# Mutations in a minibinder against an HPF/RaiA family protein

One arginine stood out on the target, an HPF/RaiA family ribosome-associated protein from an Acidobacteriota bacterium. It projected from a β-strand and met three acidic side chains of an 82-residue minibinder. All structures and binding outcomes described here came from computation, not measurement.

Target sequence: MRMVIGQSTGWPPGSADLIRTRLEFALGRFAGRVRSLRVSCTDVNGARGGVDKRCLISIRLTRSHRVIVIDDVDADHAIAIDRAAHRAARAVARAVEWEHDWRVTPR

Starting binder: EEEEEEEEEERRERLARLIRRFYAEVFEEAPDAAEFAEMMFMIEPDMTEEELFQILAAFFPGEHGEKLRELLRRVFEEEEEQ

Predicted complex (target, then binder):
């Protein structure tokens, strides 16, 4: 599964490895259906003056020209990553199920 | 092959101008350099107009989606005219 991770300097060391591990676990069963993944890890200003972590994931599917975009923000980088990965897996599963039902089960 | 790289770079330059134009028209500002770099990182050279819209829309409030789509269409229409 082709994955490109752009990590901002404000994220903890090893964040790219964590992202890769979570996404490979969450999306591994769909690896043949994912053309590419891009992940952007940035800092954004929190509403109370702190720093929030933004995990933005784009997923290009192989059988359609659709892009699934997940945008997750949390003060804790691990929470943003974990939640974004779960949301990505659900979105891909729904997209794959839609393409499968439409194409292979006409009656 | 060398021609394909030049065409992709020209598209990237047109998209960079689109993003700056969008900021000027919507926010009356230039984009922040870090945010601009992130947007350019997320795009790939072979994306369709629809894929580009879906990526770029993630950076702006949903109320700006129609303006973004309009500007993107102009970029692709200019490519067809050449």
């Amino acid at each position: 599964m082709r994955m490109v991770i752009g990590q901002s300097t404000g994220w903890p060391p090893g964040s790219a490895d964590l992202i890769r591990t979570r996404l490979e676990f969450a999306l591994g069963r769909f690896a043949g259906r994912v053309r590419s993944l891009r992940v952007s890890c940035t800092d954004v200003n929190g509403a109370r003056g702190g720093v929030d972590k933004r995990c933005l994931i784009s997923i290009r599917l192989t059988r359609s020209h659709r892009v699934i975009v997940i945008d997750d923000v949390d003060a804790d980088h691990a929470i943003a990553i974990d939640r974004a990965a779960h949301r990505a897996a659900r979105a891909v599963a729904r997209a794959v199920e839609w393409e499968h039902d439409w194409r292979v089960t006409p009656r | 092959e060398e021609e394909e790289e030049e065409e992709e770079e020209e598209r990237r330059e047109r998209l960079a101008r689109l993003i700056r134009r969008f900021y000027a028209e919507v926010f009356e500002e230039a984009p922040d350099a870090a945010e601009f770099a992130e947007m350019m990182f997320m795009i790939e050279p072979d994306m369709t107009e629809e894929e580009l819209f879906q990526i770029l829309a993630a950076f702006f409030p949903g109320e700006h989606g129609e303006k973004l789509r309009e500007l993107l269409r102009r970029v692709f229409e200019e490519e067809e005219e050449q």

That arginine, R60, lay on a face of strands and loops bearing further arginines, small polar residues and exposed valines and leucine. The binder presented its second and third helices and the loop between them. Each mutant was made from, and compared with, the best design so far, called the reference. All mutations were in the binder.

## F41→I, E44→A and A58→K

Binder F41 lay against target V4 and G6, E44 formed salt bridges with target R2, R38 and R60, and A58 made a backbone hydrogen bond to target R54. Predicted affinity fell far below the reference, and no reliable complex emerged. Losing an aromatic ring and an acid while adding a cation near arginines could each have contributed.

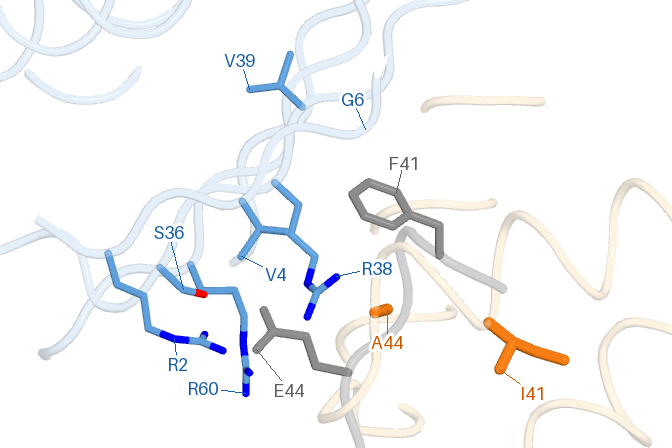
F41→I and E44→A laid onto the reference pose, with old side chains gray, new ones orange and target residues, including V4, R38 and R60, blue. These views use one predicted model apiece and draw its polar contacts as dashes; the text goes by what most predictions agree on, which may be fewer bonds.

## E38→Y, E44→D and F59→K

Binder E38 hydrogen-bonded to target S40, E44 engaged the three arginines, and F59 rested on target L56. Compared with the reference, this mutant showed a large loss of predicted affinity, and its placement was uncertain. Aspartate kept the charge but may have lacked reach, and lysine was a poor partner for leucine; the effects could not be separated.

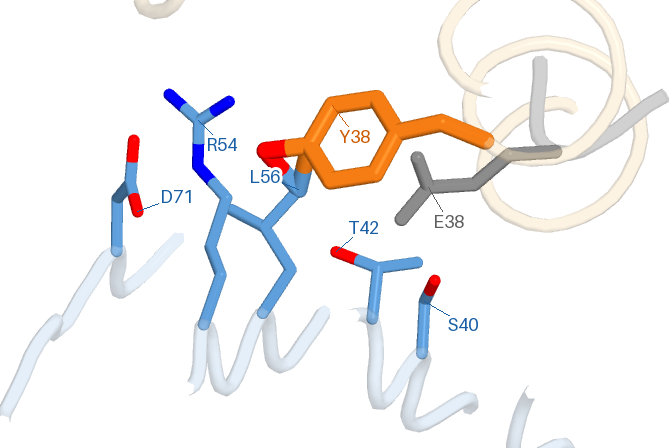
E38→Y beside target S40, T42 and R54.

## D46→Q, E51→I and Q54→L

Binder D46 and E51 both paired with target R60, while Q54 hydrogen-bonded to the backbone of target V67. The mutant's predicted engagement with the target faded sharply, leaving no dependable pose. Removing two of the three acids around R60 was a plausible cause.

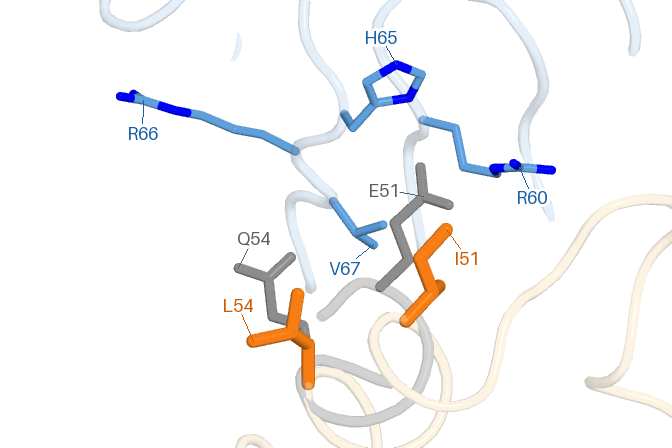
E51→I and Q54→L laid onto the reference pose, near target R60, H65 and V67.

## M42→Y

Binder M42, in helix 2, lay across target R38, L56 and S58. With M42→Y, the modelled association seemed to hold. Tyrosine kept those partners and added hydrogen bonds to target S40 and the backbone of L56, while binder E38 stopped packing against S40. The gains and the loss may have cancelled, and the reference was retained.

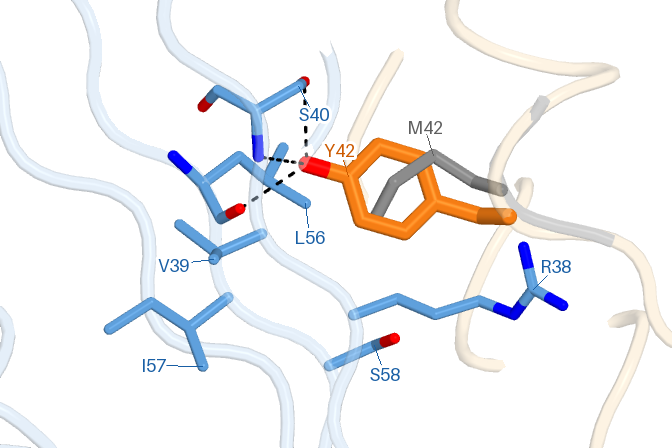
M42→Y among target R38, S40, L56 and S58.

## E44→G

Binder E44, in the connecting loop, hydrogen-bonded to target S36 in addition to making its three salt bridges. When glycine was tried, binding dropped in the model. G44 only grazed target R38, and binder D46 lost its salt bridge with target R60. The glutamate probably both offset the arginines' charge and helped position the loop.

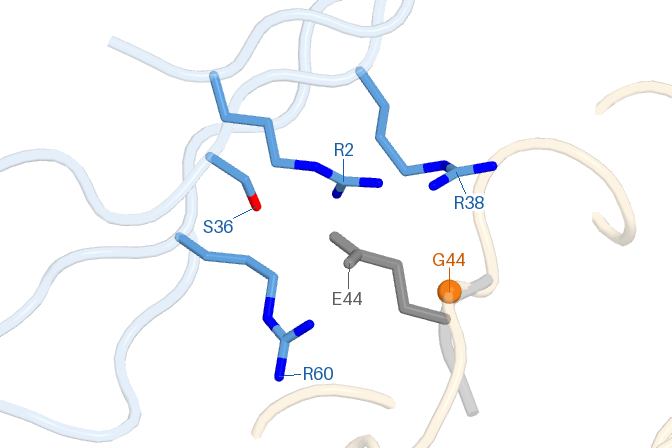
E44→G beside target R2, S36, R38 and R60.

## E38→A and E51→D

Binder E38 touched target S40 and T42, and E51 touched target R60, H65 and V67. Together these mutations worsened predicted binding. A38 made little contact, D51 kept only V67, and binder Q54 came away from V67. Both replacements appeared too short to reach the original polar partners.

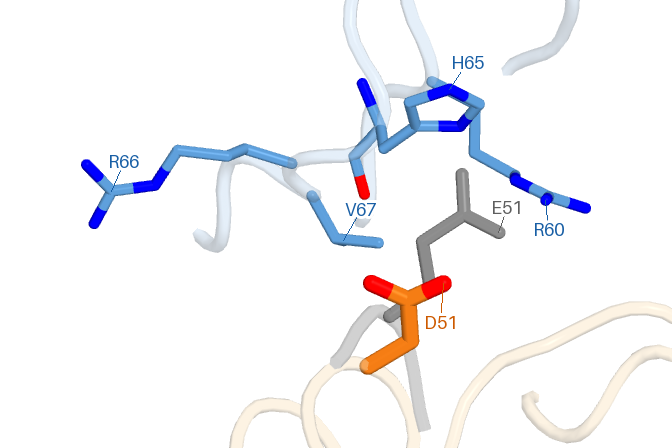
E51→D near target R60, H65 and V67.

## I55→K

Binder I55, in helix 3, sat against target V67. Predicted affinity was greatly diminished relative to the reference, and the mutant could not be placed with confidence. Lysine probably failed by bringing a charge onto a hydrophobic contact within an already positive surface.

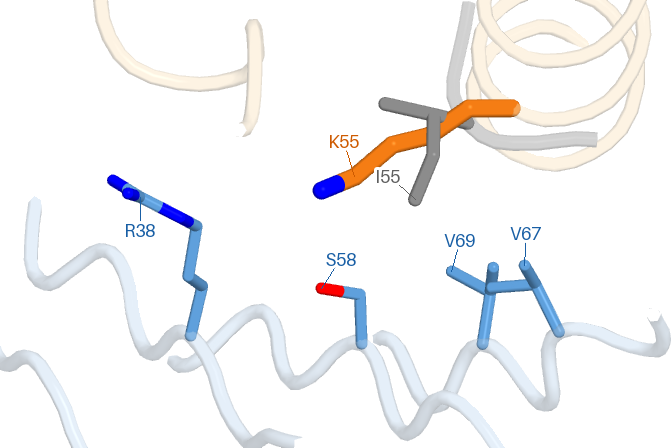
I55→K laid onto the reference pose, near target R38, V67 and V69.

## F41→W

Binder F41 covered target V4 and G6 and made a backbone hydrogen bond to target R38. Against the reference, the tryptophan mutant lost predicted affinity. It kept these interactions and also reached target S40, so the contacts did not explain the loss. The larger ring may have fitted less comfortably.

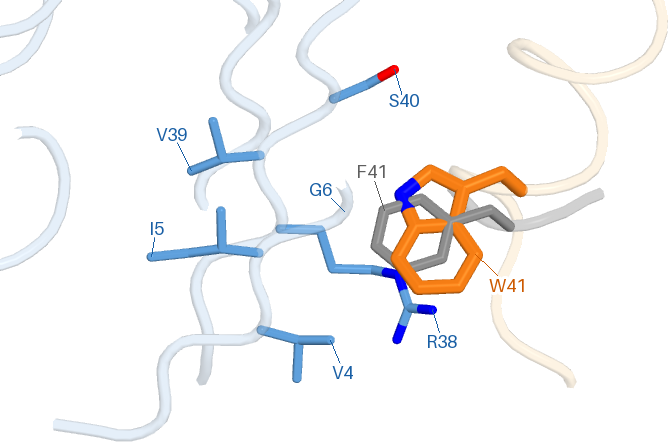
F41→W against target V4, G6 and S40.

## I19→L, M42→H and Q54→A

Binder I19, in helix 1, had no lasting target contact; M42 lay on target R38, L56 and S58, and Q54 bonded to the backbone of target V67. The mutant's predicted engagement intensified, and it became the reference.

H42 kept the methionine's partners, added target V39 and S40, and hydrogen-bonded to both S40 and S58. A54 still touched V67 without the hydrogen bond, and L19 stayed clear of the target. A compact polar ring between two serines offered a plausible explanation, although no mutant isolated it.

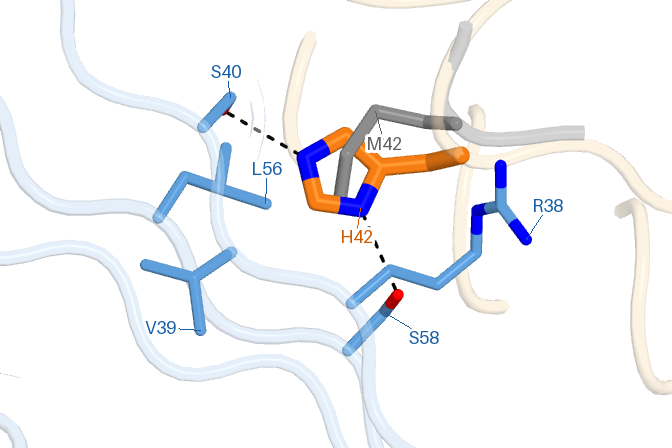
M42→H among target R38, V39, S40, L56 and S58.

## E51→W

Binder E51 paired with target R60 and lay against H65 and V67. With E51→W, the modelled association seemed to deteriorate. Tryptophan touched R60 and V67 but could form no salt bridge. Binder M47 and I55 lost their target contacts, and E38 its salt bridge with target R54, suggesting that the bulky ring also shifted the interface.

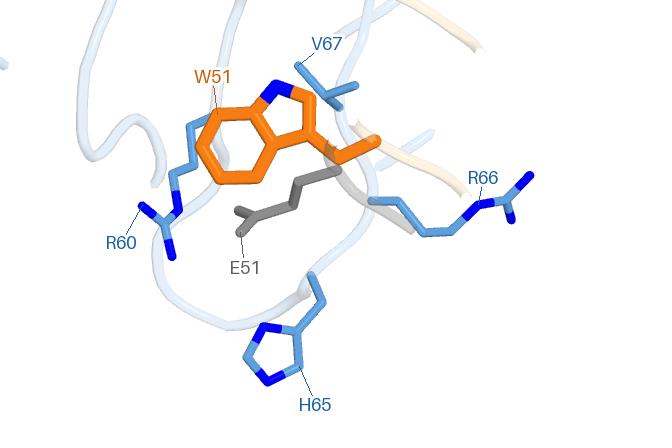
E51→W beside target R60, H65 and V67.

## F41→Y and D46→R

Binder F41 now spanned target V4, G6, R38, V39 and S40, and D46 paired with target R60. When this pair was tried, computed binding dropped. Y41 hydrogen-bonded to the backbone of V4 and G6 but packed less widely, and R46 found no stable partner. Binder E38 also lost its salt bridge, and A58 its contact with target V69. Charge reversal beside R60 and altered ring packing were both possible causes.

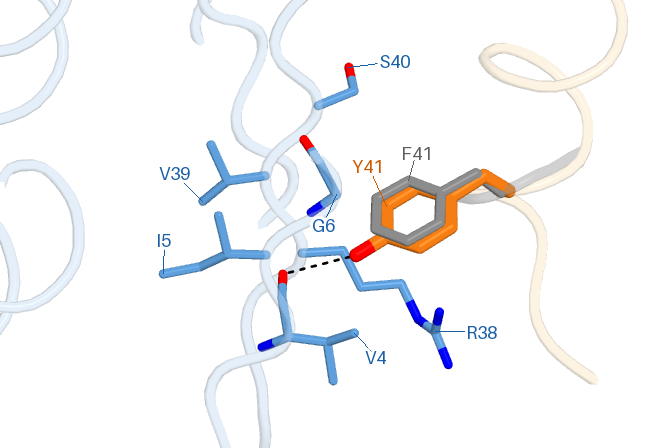
F41→Y near target V4, G6, R38 and S40.

## E44→Y

In this reference, binder E44 formed salt bridges with target R2 and R60, bonded to S36 and lay along R38. Tyrosine worsened predicted binding severely, and no convincing pose was found. The loss exceeded that seen earlier with glycine, perhaps because crowding was added to the missing charge.

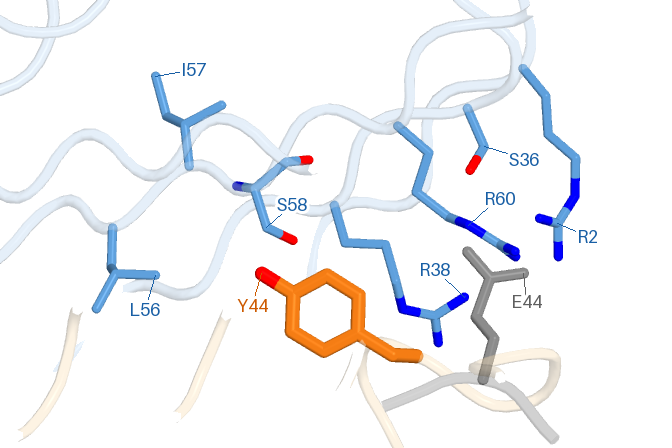
E44→Y laid onto the reference pose, among target R2, S36, R38 and R60.

## E1→S

Binder E1, at the N-terminus, made no persistent contact with the target. Predicted affinity improved over the reference, and the mutation was carried forward. S1 had no lasting contact either, so the interface offered no explanation.

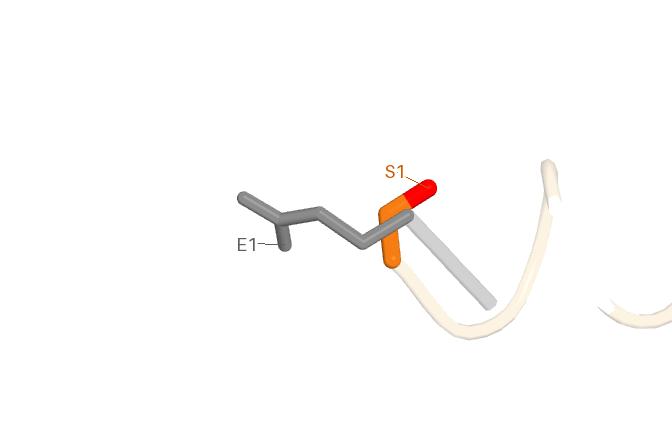
E1→S, with no target residue near enough to be drawn.

## R12→Y and T48→L

Binder R12, in helix 1, had no regular target partner, while T48, in the connecting loop, touched target H65. Compared with the reference, the mutant gained predicted affinity and replaced it. L48 still lay on H65, Y12 remained off the interface, and binder A54 lost contact with target V67. Leucine may have covered the histidine ring better, or removing an arginine may have eased repulsion from the target; neither mutation was tested alone.

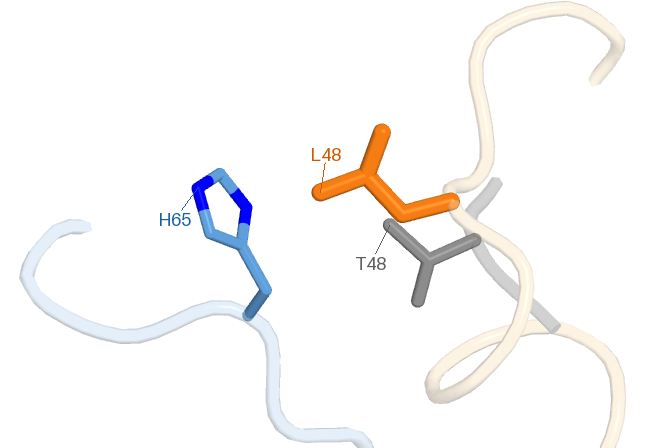
T48→L beside target H65.

## E38→N and H42→L

Binder E38 bonded to target S40, touched T42 and paired with R54, while H42 bonded to target S40 and S58. The mutant's predicted engagement faded greatly. N38 kept only the S40 hydrogen bond, and L42 touched R38, S40 and L56 without bonding to either serine. Binder F41 gained contact with target I5, but E44 lost its salt bridge with target R38. The combined loss of polar interactions probably outweighed the new packing.

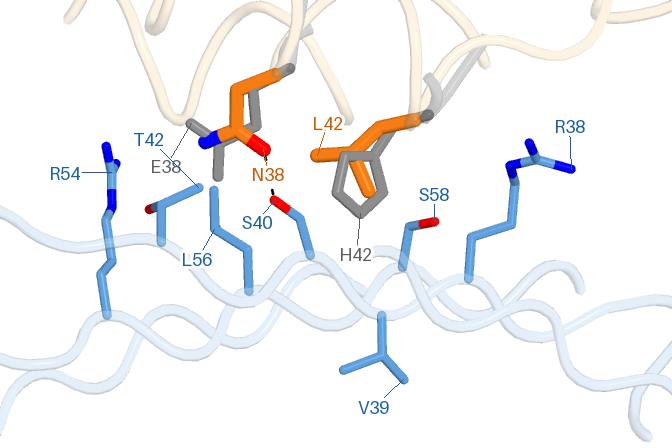
H42→L and E38→N near target R38, S40, R54 and S58.

## F36→L, H64→K and E66→R

Binder F36, in helix 2, and H64 and E66, in helix 4, had no sustained target contacts. With these mutations, the modelled association seemed to deteriorate. The new residues made none either, so contacts could not account for the result. Added positive charge or altered packing within the binder may have been responsible.

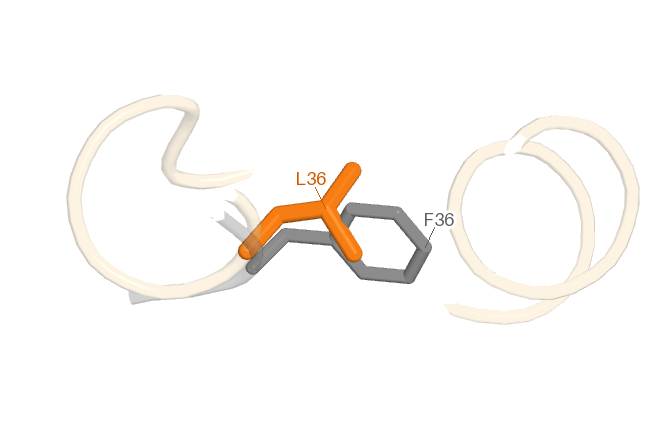
F36→L, with no target residue near enough to be drawn.

## E50→Y, A58→S and F59→H

Along helix 3, binder E50 touched target H65, A58 touched target V69, and F59 touched target L56. When the three were tried together, binding dropped steeply in the model, which gave no trustworthy pose. Making two hydrophobic contacts more polar was a likely contributor, although an acid was also lost.

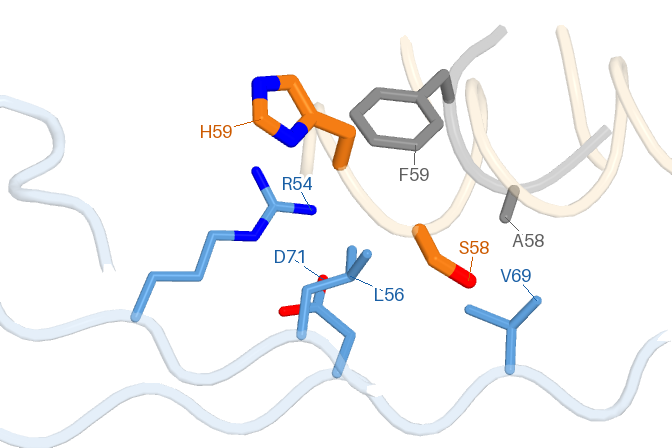
A58→S and F59→H near target L56 and V69.

## E44→M and E51→D

Binder E44 paired with target R2, R38 and R60, and E51 also paired with R60. These mutations worsened predicted binding by a large margin, and the binder's position became uncertain. Methionine offered length without charge, and aspartate charge without length, so both links to R60 were probably weakened.

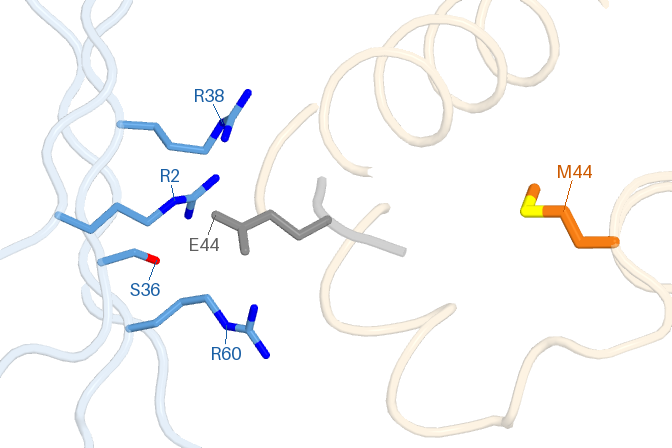
E44→M laid onto the reference pose, beside target R2, S36, R38 and R60.

## E38→A and E51→K

Binder E38 and E51 formed salt bridges with target R54 and R60, respectively. Predicted affinity fell far below the reference, with no reliable complex. The loss was larger than for the earlier pairing of E38→A with E51→D, consistent with lysine being repelled by R60, although the references differed.

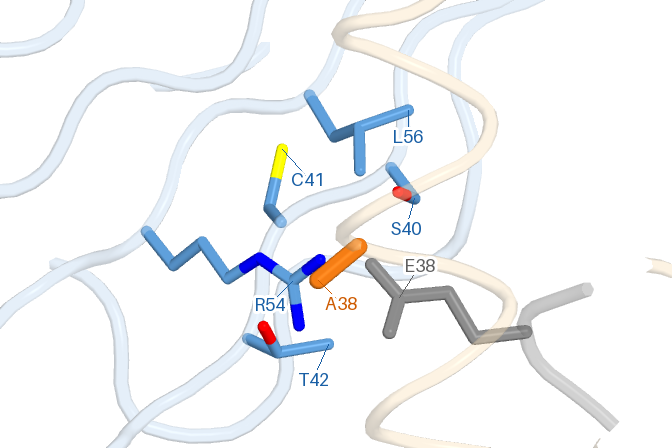
E38→A laid onto the reference pose, near target S40, T42 and R54.

## The best design and what the target favored

The best design carried E1→S, R12→Y, I19→L, M42→H, T48→L and Q54→A. Its predicted binding was far better than that of the starting binder, and its interface was modelled with confidence.

Final binder: SEEEEEEEEERYERLARLLRRFYAEVFEEAPDAAEFAEMMFHIEPDMLEEELFAILAAFFPGEHGEKLRELLRRVFEEEEEQ

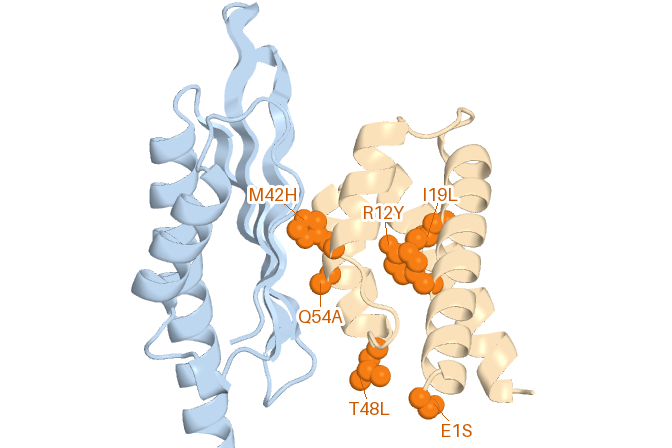
The whole final complex, with the target pale blue, the binder pale orange and side chains that differ from the start as orange spheres.

The predictions favored acids facing the target's arginines: binder E44 among R2, R38 and R60, binder E51 and D46 beside R60, and binder E38 between target S40 and R54. Single mutations supported glutamate at 44 and 51, whereas the evidence for 38 and 46 came from combinations.

Around these charges, they favored phenylalanine at binder position 41, over target V4 and G6, and a side chain at 42 that could pack across the strands, with histidine also bonding to target S40 and S58. Hydrophobic binder residues I55, A58 and F59 matched target V67, V69 and L56, although only I55 was tested alone. Binder L48 covered target H65, and the hydrogen bond from binder Q54 appeared dispensable.

The predictions argued against neutralizing, shortening or reversing the interface acids, enlarging the ring at binder position 41, and placing charged or polar groups on the hydrophobic face of helix 3. Extra contacts alone did not ensure better predicted binding.